The target was a CBS domain protein from Hahella: MNADIKISDFMDTHPAFVAADASIIEAVDILLKKGISGAPVVNEHKHVIGFISEKDCIKKLLLSSYHCDAPATVGEVMHKATVTVDPEASIVDLANYMDDHRPKVYPVVDDGKLVGVISRTHVLMALKQKQLQCSQHS

The starting design was an 89-residue minibinder: GPLSSPEKAVAVYNDLQRLFRQNLQAFEPEAAEDEDYDPNDEEQRRRAAELLARFVKAAVARRLRRRGDAEGLAFLEENFDELMREIQQ

Here is the predicted structure of the unmutated complex.
């Protein structure tokens, strides 16, 4: 009998997010203030429509610095498709999906609406707790 | 089979297919930009697809529970692998 740890057990329920019509400067402010590497992009109904990362912002800001253009919007820079997860999905499954070359942060959605974020750090906390429980009961 | 039968089977299949297609679309573009990723590694893609399908299963299951659709939930739990096999053909 294996009770999987659910994403909702460890997710951040007050996630940072940005609007697509925000400037990438505004997005960078949020990322820096929160100390996070990326954030979901949402519409006016808080449905996830994309994801923007530090890497996306760095790439665009560097290019813009050569031309002194007006700042791009989040919508112009964001990844328009992003893997999302359900609050009741397995953290172990998410851990197995994660890779050095995949996102470190995943939007948690309920019928497309943002309800949280789960990061590599949250998954690590959950796996550590699972290991300690296994050692105590084995 | 369960895919050729009741209206609940079709509704569950359509939800799984739609949500799985969304996650698969996000996976493929992201992987193509990674220099270390081998897009020809069928096993990596297959394992990723299985995990993405399980994320989708959780979403559909929770929706069915909220609606009190115990019959739909039981159908999903009993037939998930067959439904995903059909979706991925």
């Amino acid at each position: 009998m294996n009770a999987d740890i659910k994403i909702s057990d460890f997710m951040d329920t007050h996630p940072a997010f940005v609007a697509a019509d925000a400037s990438i400067i505004e997005a960078v402010d949020i990322l820096l203030k929160k100390g996070i590497s990326g954030a979901p992009v949402v519409n006016e109904h808080k449905h996830v429509i994309g994801f923007i990362s530090e890497k996306d912002c760095i790439k665009k800001l560097l290019l813009s610095s050569y031309h002194c253009d007006a700042p791009a919007t989040v919508g112009e820079v964001m990844h328009k498709a992003t893997v999302t997860v359900d609050p009741e999905a397995s953290i172990v499954d998410l851990a197995n999906y994660m890779d050095d070359h995949r996102p470190k942060v995943y939007p948690v959605v309920d019928d497309g609406k943002l309800v949280g974020v789960i990061s590599r750090t949250h998954v690590l906390m959950a796996l550590k707790q699972k290991q300690l429980q296994c050692s105590q009961h084995s | 089979g369960p895919l050729s039968s009741p209206e609940k089977a079709v509704a569950v299949y359509n939800d799984l297919q739609r949500l799985f297609r969304q996650n698969l679309q996000a996976f493929e573009p992201e992987a193509a930009e990674d220099e270390d990723y081998d897009p020809n590694d069928e096993e990596q893609r297959r394992r990723a697809a299985e995990l993405l399908a399980r994320f989708v299963k959780a979403a559909v299951a929770r929706r069915l529970r909220r609606r009190g659709d115990a019959e739909g939930l039981a159908f999903l739990e009993e037939n998930f692998d067959e439904l995903m096999r059909e979706i991925q053909q």

The target site combined a hydrophobic patch (Val83, Val85, Leu94 and Tyr97), bordered by Asp93, with acidic loops carrying Asp86, Glu88 and Asp110. Binder helices 1 and 2 covered the patch, and arginines on helix 2 reached the acids. Every structure and binding outcome here came from computation rather than experiment.

## Step 1: Positions 62 and 66

The verdict on Arg62Gly + Arg66Glu was a large loss of predicted binding. On helix 2, Arg62 had formed salt bridges with target Asp86 and Asp110, and Arg66 with Asp110. The variant could not be placed reliably. Glycine removed a positive charge and glutamate reversed another, probably making the acidic loops repulsive. The starting design was retained.

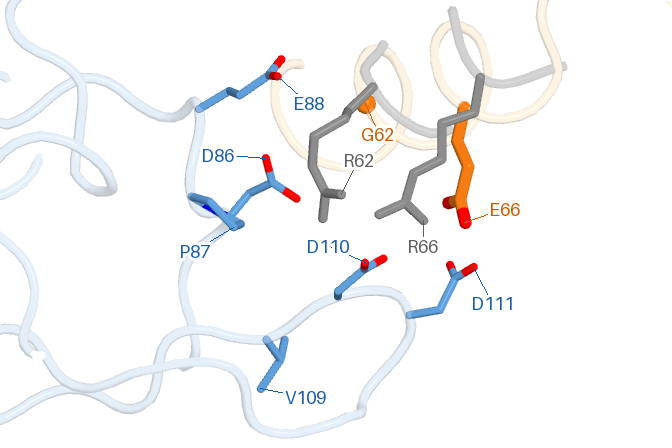
Arg62Gly + Arg66Glu overlaid on the earlier pose near target Asp86 and Asp110, with old side chains gray, new ones orange and target residues blue. Dashes in these pictures mark polar contacts in a single prediction; the text counts only contacts that most of the models share.

## Step 2: Positions 27, 48, 51 and 62

The Phe27Tyr + Ala48Pro + Leu51Ile + Arg62His variant's predicted affinity increased greatly, making it the best design so far. His62 traded the arginine's salt bridges for hydrogen bonds to target Asp86 and Glu88. Pro48, on helix 2, met target Arg102 where alanine had met Tyr97, while Tyr27 and Ile51 kept their predecessors' partners. No single mutation could be credited.

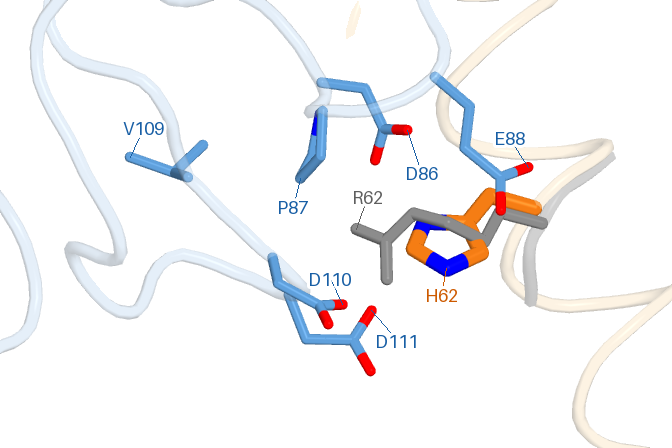
Arg62His beside target Asp86, Pro87, Glu88 and Asp110.

## Step 3: Positions 23 and 66

The binder bearing Asn23Gln + Arg66Lys was predicted to stick better than the best design so far, and replaced it. On helix 1, Gln23 preserved the contact with target Val83 and the hydrogen bond to the Thr84 backbone. Lys66 paired with target Asp111 as well as Asp110, a possible source of the gain.

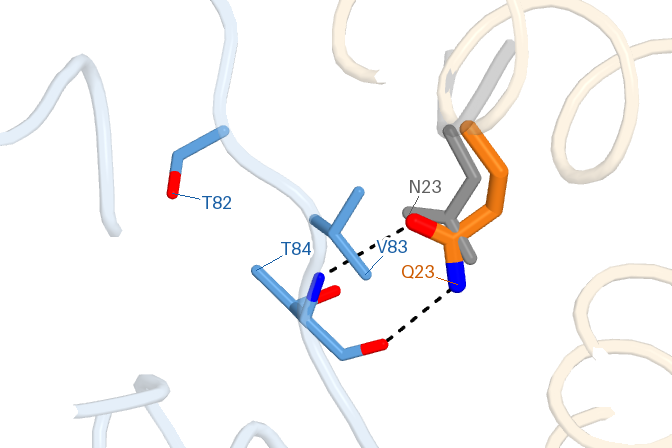
Asn23Gln beside target Thr82, Val83 and Thr84.

## Step 4: Positions 23, 34, 54 and 59

Introduced together, Gln23Ile + Asp34Ala + Arg54Tyr + Ala59Leu severely compromised predicted affinity and were discarded. No dependable bound model emerged. The new side chains could not reproduce the hydrogen bonds from Gln23 to target Thr84 and from loop residue Asp34 to target His101, or Arg54's salt bridge to target Asp93. Leu59 may also have crowded target Asp86.

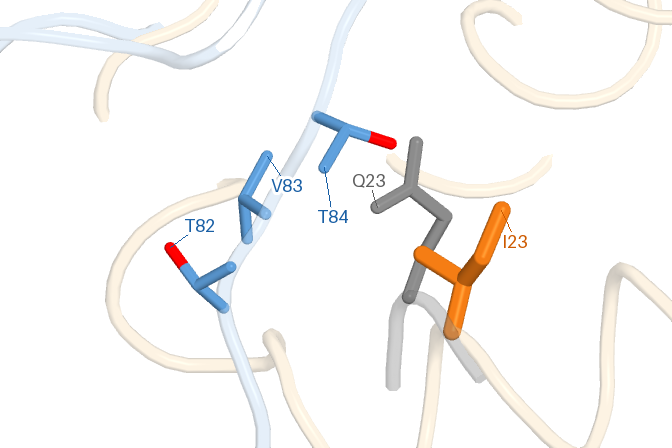
Gln23Ile superimposed on the earlier pose, near target Val83 and Thr84.

## Step 5: Positions 26, 30, 65 and 66

In brief, the prediction for Ala26Gly + Glu30Leu + Arg65Lys + Lys66Glu was far worse, and the set was dropped. Its placement was uncertain. On helix 1, Ala26 had nestled against target Ala81, Thr82 and Val83, and Glu30 against target Pro103. Glycine may have loosened that helix, while Glu66 again set a negative charge where target Asp110 had found a positive partner.

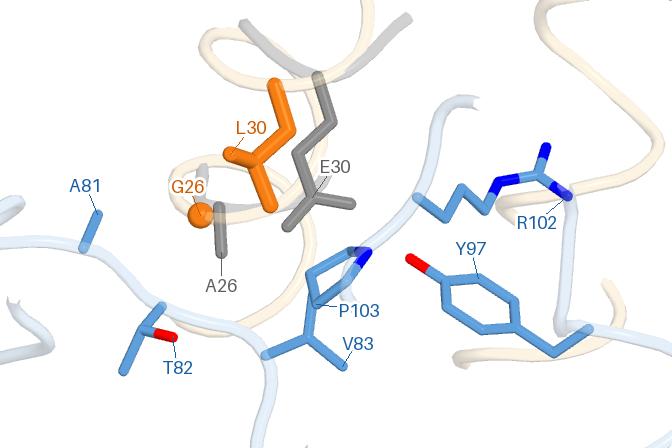
Ala26Gly + Glu30Leu with target Ala81, Val83, Arg102 and Pro103.

## Step 6: Positions 29 and 51

With Pro29Glu + Ile51Leu, modelled binding improved, and both mutations were carried forward. Pro29 had made no lasting contact, and Glu29 only grazed target Ala81. Leu51, like isoleucine, lay against target Asp93, Asn96 and Tyr97. Both new residues suit helices better, which may have steadied the binding face. Elsewhere, binder Tyr27 reached target Arg102 and binder His62 left target Pro87.

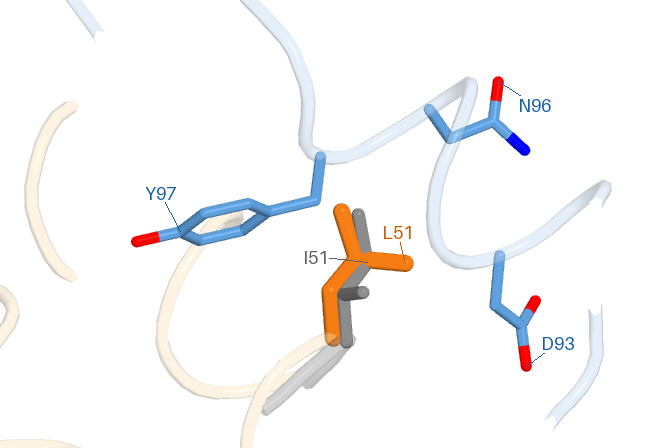
Ile51Leu beside target Asp93, Asn96 and Tyr97.

## Step 7: Positions 23, 27 and 56

For Gln23Asn + Tyr27Phe + Val56Ala, the computed verdict was a gain, giving a new best design so far. Asn23 retained the hydrogen bond to target Thr84, and Phe27 kept target Tyr97 but lost Arg102. Position 56, on helix 2, had no stable target partner before or after. These contacts did not explain the improvement.

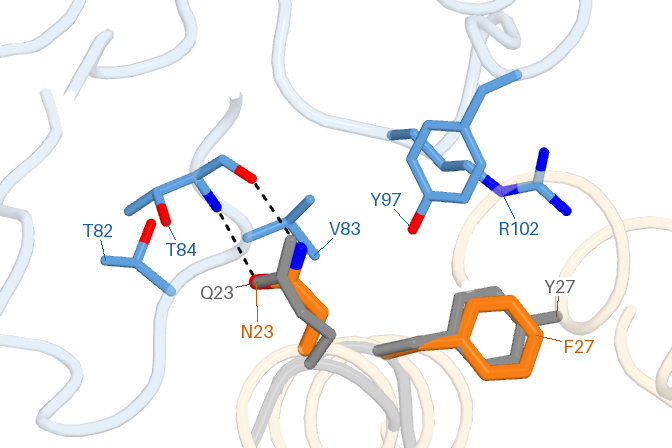
Gln23Asn + Tyr27Phe with target Val83, Thr84, Tyr97 and Arg102.

## Step 8: Positions 55, 62 and 66

The Phe55Tyr + His62Met + Lys66Glu variant's expected affinity decreased sharply, and it was set aside without a reliable bound structure. On helix 2, Phe55 had sat among target Val85, Asp93, Leu94 and Tyr97, where a hydroxyl could be costly to bury. Methionine was unlikely to replace His62's hydrogen bonds, and Glu66 presumably repelled target Asp110.

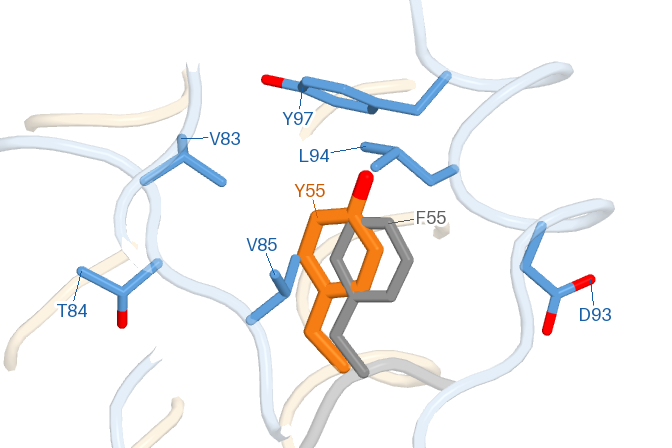
Phe55Tyr overlaid on the earlier pose, among target Val85, Asp93, Leu94 and Tyr97.

## Step 9: Positions 58 and 59

The binder bearing Ala58Leu + Ala59Ser was predicted to hold the target far more weakly than the best design so far, which stood. Leu58 still touched target Ala89, but Ser59 only brushed target Asp86. Despite new contacts elsewhere, binder Arg54 lost its packing against target Asp93, and binder His62 its hydrogen bond to target Glu88. The larger side chains may have kept helix 2 from seating closely.

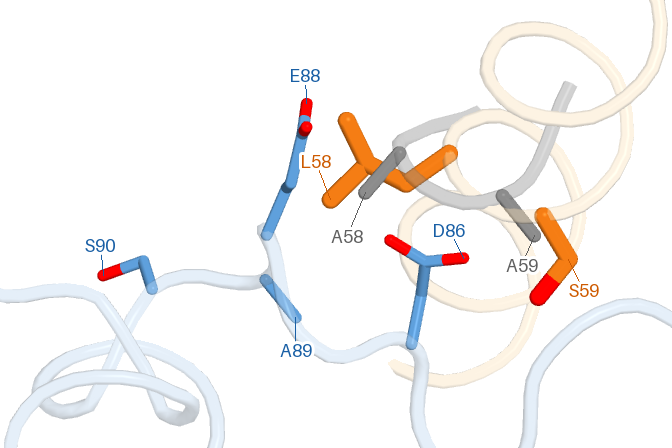
Ala58Leu + Ala59Ser beside target Asp86, Glu88 and Ala89.

## Step 10: Positions 51, 62 and 82

Once introduced, Leu51Gln + His62Arg + Glu82Arg compromised computed affinity and were not kept. Gln51 had the same partners as leucine but offered target Tyr97 a more polar surface. Arg62 regained salt bridges to target Asp86 and Asp110 at the expense of histidine's hydrogen bonds. Binder position 82, on helix 3, remained outside the interface.

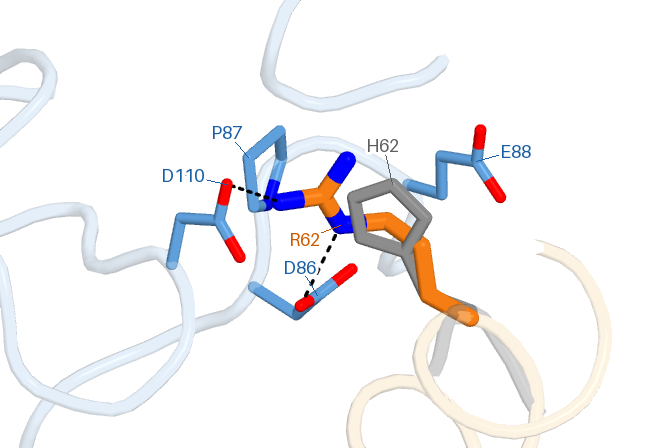
His62Arg with target Asp86, Pro87, Glu88 and Asp110.

## Step 11: Positions 27 and 55

Put simply, Phe27Ile + Phe55Tyr was far worse in predicted binding, and was rejected. Ile27 still met target Tyr97. Tyr55 gained hydrogen bonds to the backbone of target Asp93 and Leu94 but lost Tyr97, and binder Leu52 came away from target Val83 and Tyr97. Satisfying the hydroxyl may have disrupted hydrophobic packing, although the ring lost at position 27 could also have mattered.

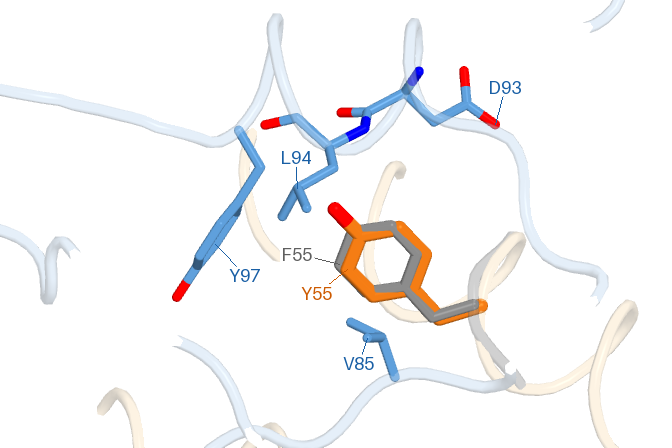
Phe55Tyr among target Val85, Asp93, Leu94 and Tyr97.

## Step 12: Positions 20, 62 and 66

As for Phe20Leu + His62Arg + Lys66Arg, predicted binding suffered, and the best design so far was unchanged. Neither residue at position 20, on helix 1, engaged the target steadily, and Arg66 preserved the bridge to target Asp110. Arg62 again bridged target Asp86 and Asp110. Alongside steps 2 and 10, this suggested that the compact histidine suited these loops better, though it was never tested alone.

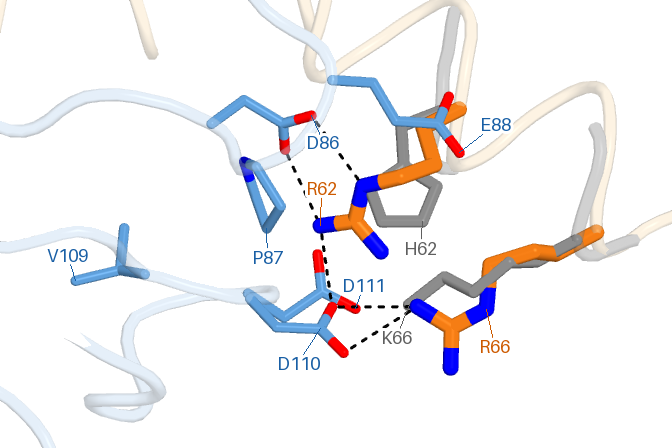
His62Arg + Lys66Arg near target Asp86, Glu88, Asp110 and Asp111.

## Step 13: Positions 36 and 48

The predicted verdict on Asp36His + Pro48Asp was neutral, so the pair was not adopted. In the binder's loop, His36 rested against target His101 without aspartate's hydrogen bond. Asp48 turned proline's contact with target Arg102 into a salt bridge. The effects may have cancelled, or both may have been small.

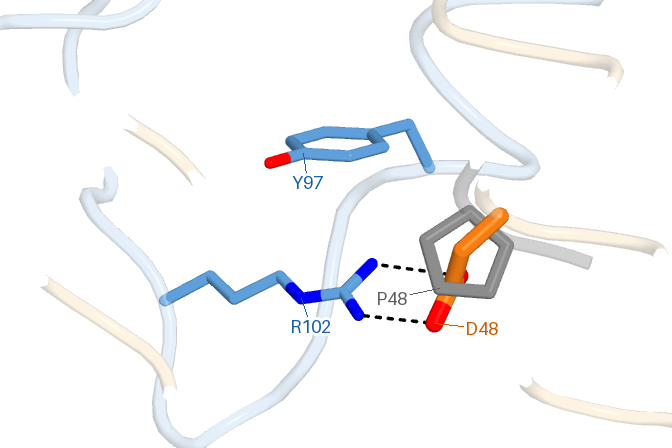
Pro48Asp beside target Tyr97 and Arg102.

## Step 14: Positions 59, 62, 63 and 65

The Ala59Asn + His62Gln + Arg63Lys + Arg65His variant's modelled affinity fell steeply, and it was discarded. Asn59 stayed against target Asp86, but Gln62 merely touched target Glu88, without histidine's hydrogen bonds. The salt bridges from binder Arg63 to target Asp111 and from binder Arg65 to target Glu88 also vanished, probably loosening helix 2 from the acidic loops.

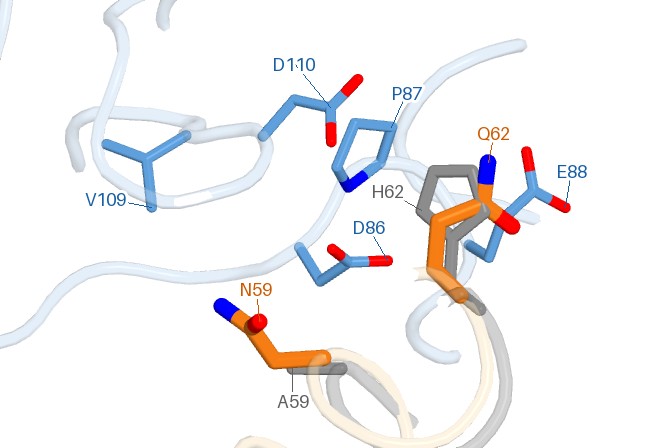
Ala59Asn + His62Gln with target Asp86, Pro87 and Glu88.

## Step 15: Positions 23, 36, 54 and 62

The binder bearing Asn23Ser + Asp36Ser + Arg54Tyr + His62Trp was expected to stick far worse than the best design so far, and went no further. Its position on the target was unresolved. The serines may have been too short to reach target Thr84 and His101, Tyr54 lacked the charge to pair with target Asp93, and tryptophan may have been too bulky beside target Asp86 and Glu88.

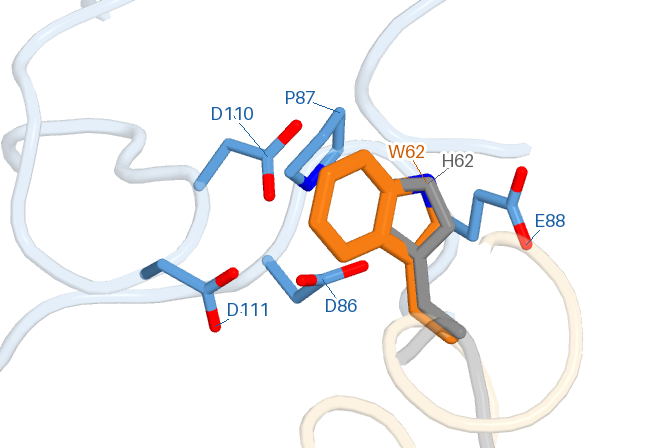
His62Trp superimposed on the earlier pose, near target Asp86, Glu88 and Asp110.

## Step 16: Positions 54, 55, 63 and 65

Introducing Arg54Ala + Phe55Tyr + Arg63Phe + Arg65Met gave a much lower predicted affinity, and the set was dropped. No trustworthy complex was obtained. The replaced arginines had bridged target Asp93, Asp111 and Glu88, respectively, so helix 2 presumably lost much of its electrostatic attraction while again bringing a hydroxyl to the hydrophobic patch.

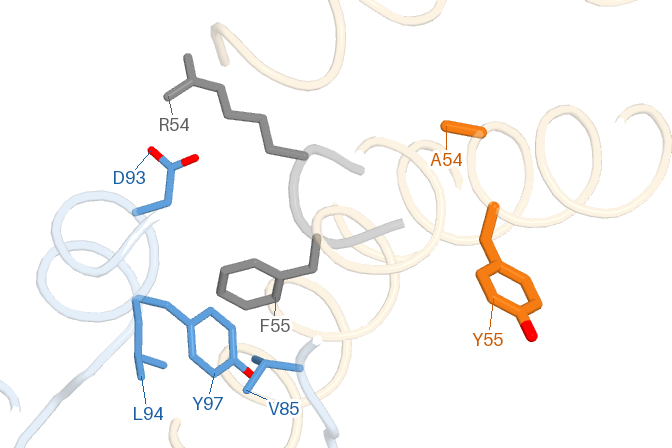
Arg54Ala + Phe55Tyr overlaid on the earlier pose, with target Val85, Asp93, Leu94 and Tyr97.

## Step 17: Positions 30 and 51

With Glu30Gln + Leu51Lys, computed binding suffered, and neither mutation was kept. Gln30 retained target Pro103 but lost Arg102. Lys51 kept leucine's partners and added a salt bridge to target Asp93, which was already paired with binder Arg54. As in step 10, a polar residue may have been a poorer neighbor for target Tyr97.

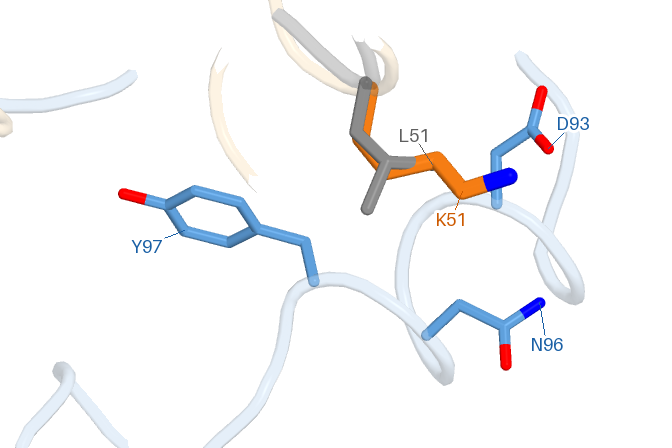
Leu51Lys beside target Asp93, Asn96 and Tyr97.

## The resulting design

The best design overall came from step 7: GPLSSPEKAVAVYNDLQRLFRQNLQAFEEEAAEDEDYDPNDEEQRRRPAELLARFAKAAVAHRLRKRGDAEGLAFLEENFDELMREIQQ

It differed from the start by Pro29Glu + Ala48Pro + Val56Ala + Arg62His + Arg66Lys and was predicted to bind far better, through a confidently modelled interface.

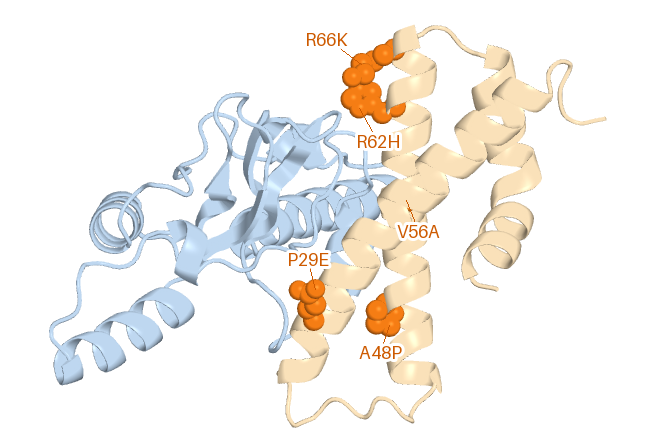
The final complex, with the target pale blue, the binder pale orange and side chains that differ from the start as orange spheres.

## What the target favored

At the target's Val83 to Tyr97 patch, the predictions favored nonpolar binder side chains: Phe55, Leu52, an aliphatic residue at 51 and an aromatic one at 27. Alanines at 26, 58 and 59 appeared to let the helices sit close, and an amide at 23 held the backbone of target Thr84. Around this core, the favored design paired Arg54 with target Asp93, His62 with target Asp86 and Glu88, and Arg63, Arg65 and Lys66 with target Asp111, Glu88 and Asp110, respectively.

Because mutations always came in groups, these preferences remained inferences. The predictions argued against glutamate at binder position 66, tyrosine at 55, polar residues at 51, enlarging Ala58 or Ala59, and replacing His62 or the salt-bridging arginines at 54, 63 and 65. They favored a snug hydrophobic center with histidine and positive charges facing the acidic loops, and did not reliably reward extra salt bridges or hydrogen bonds.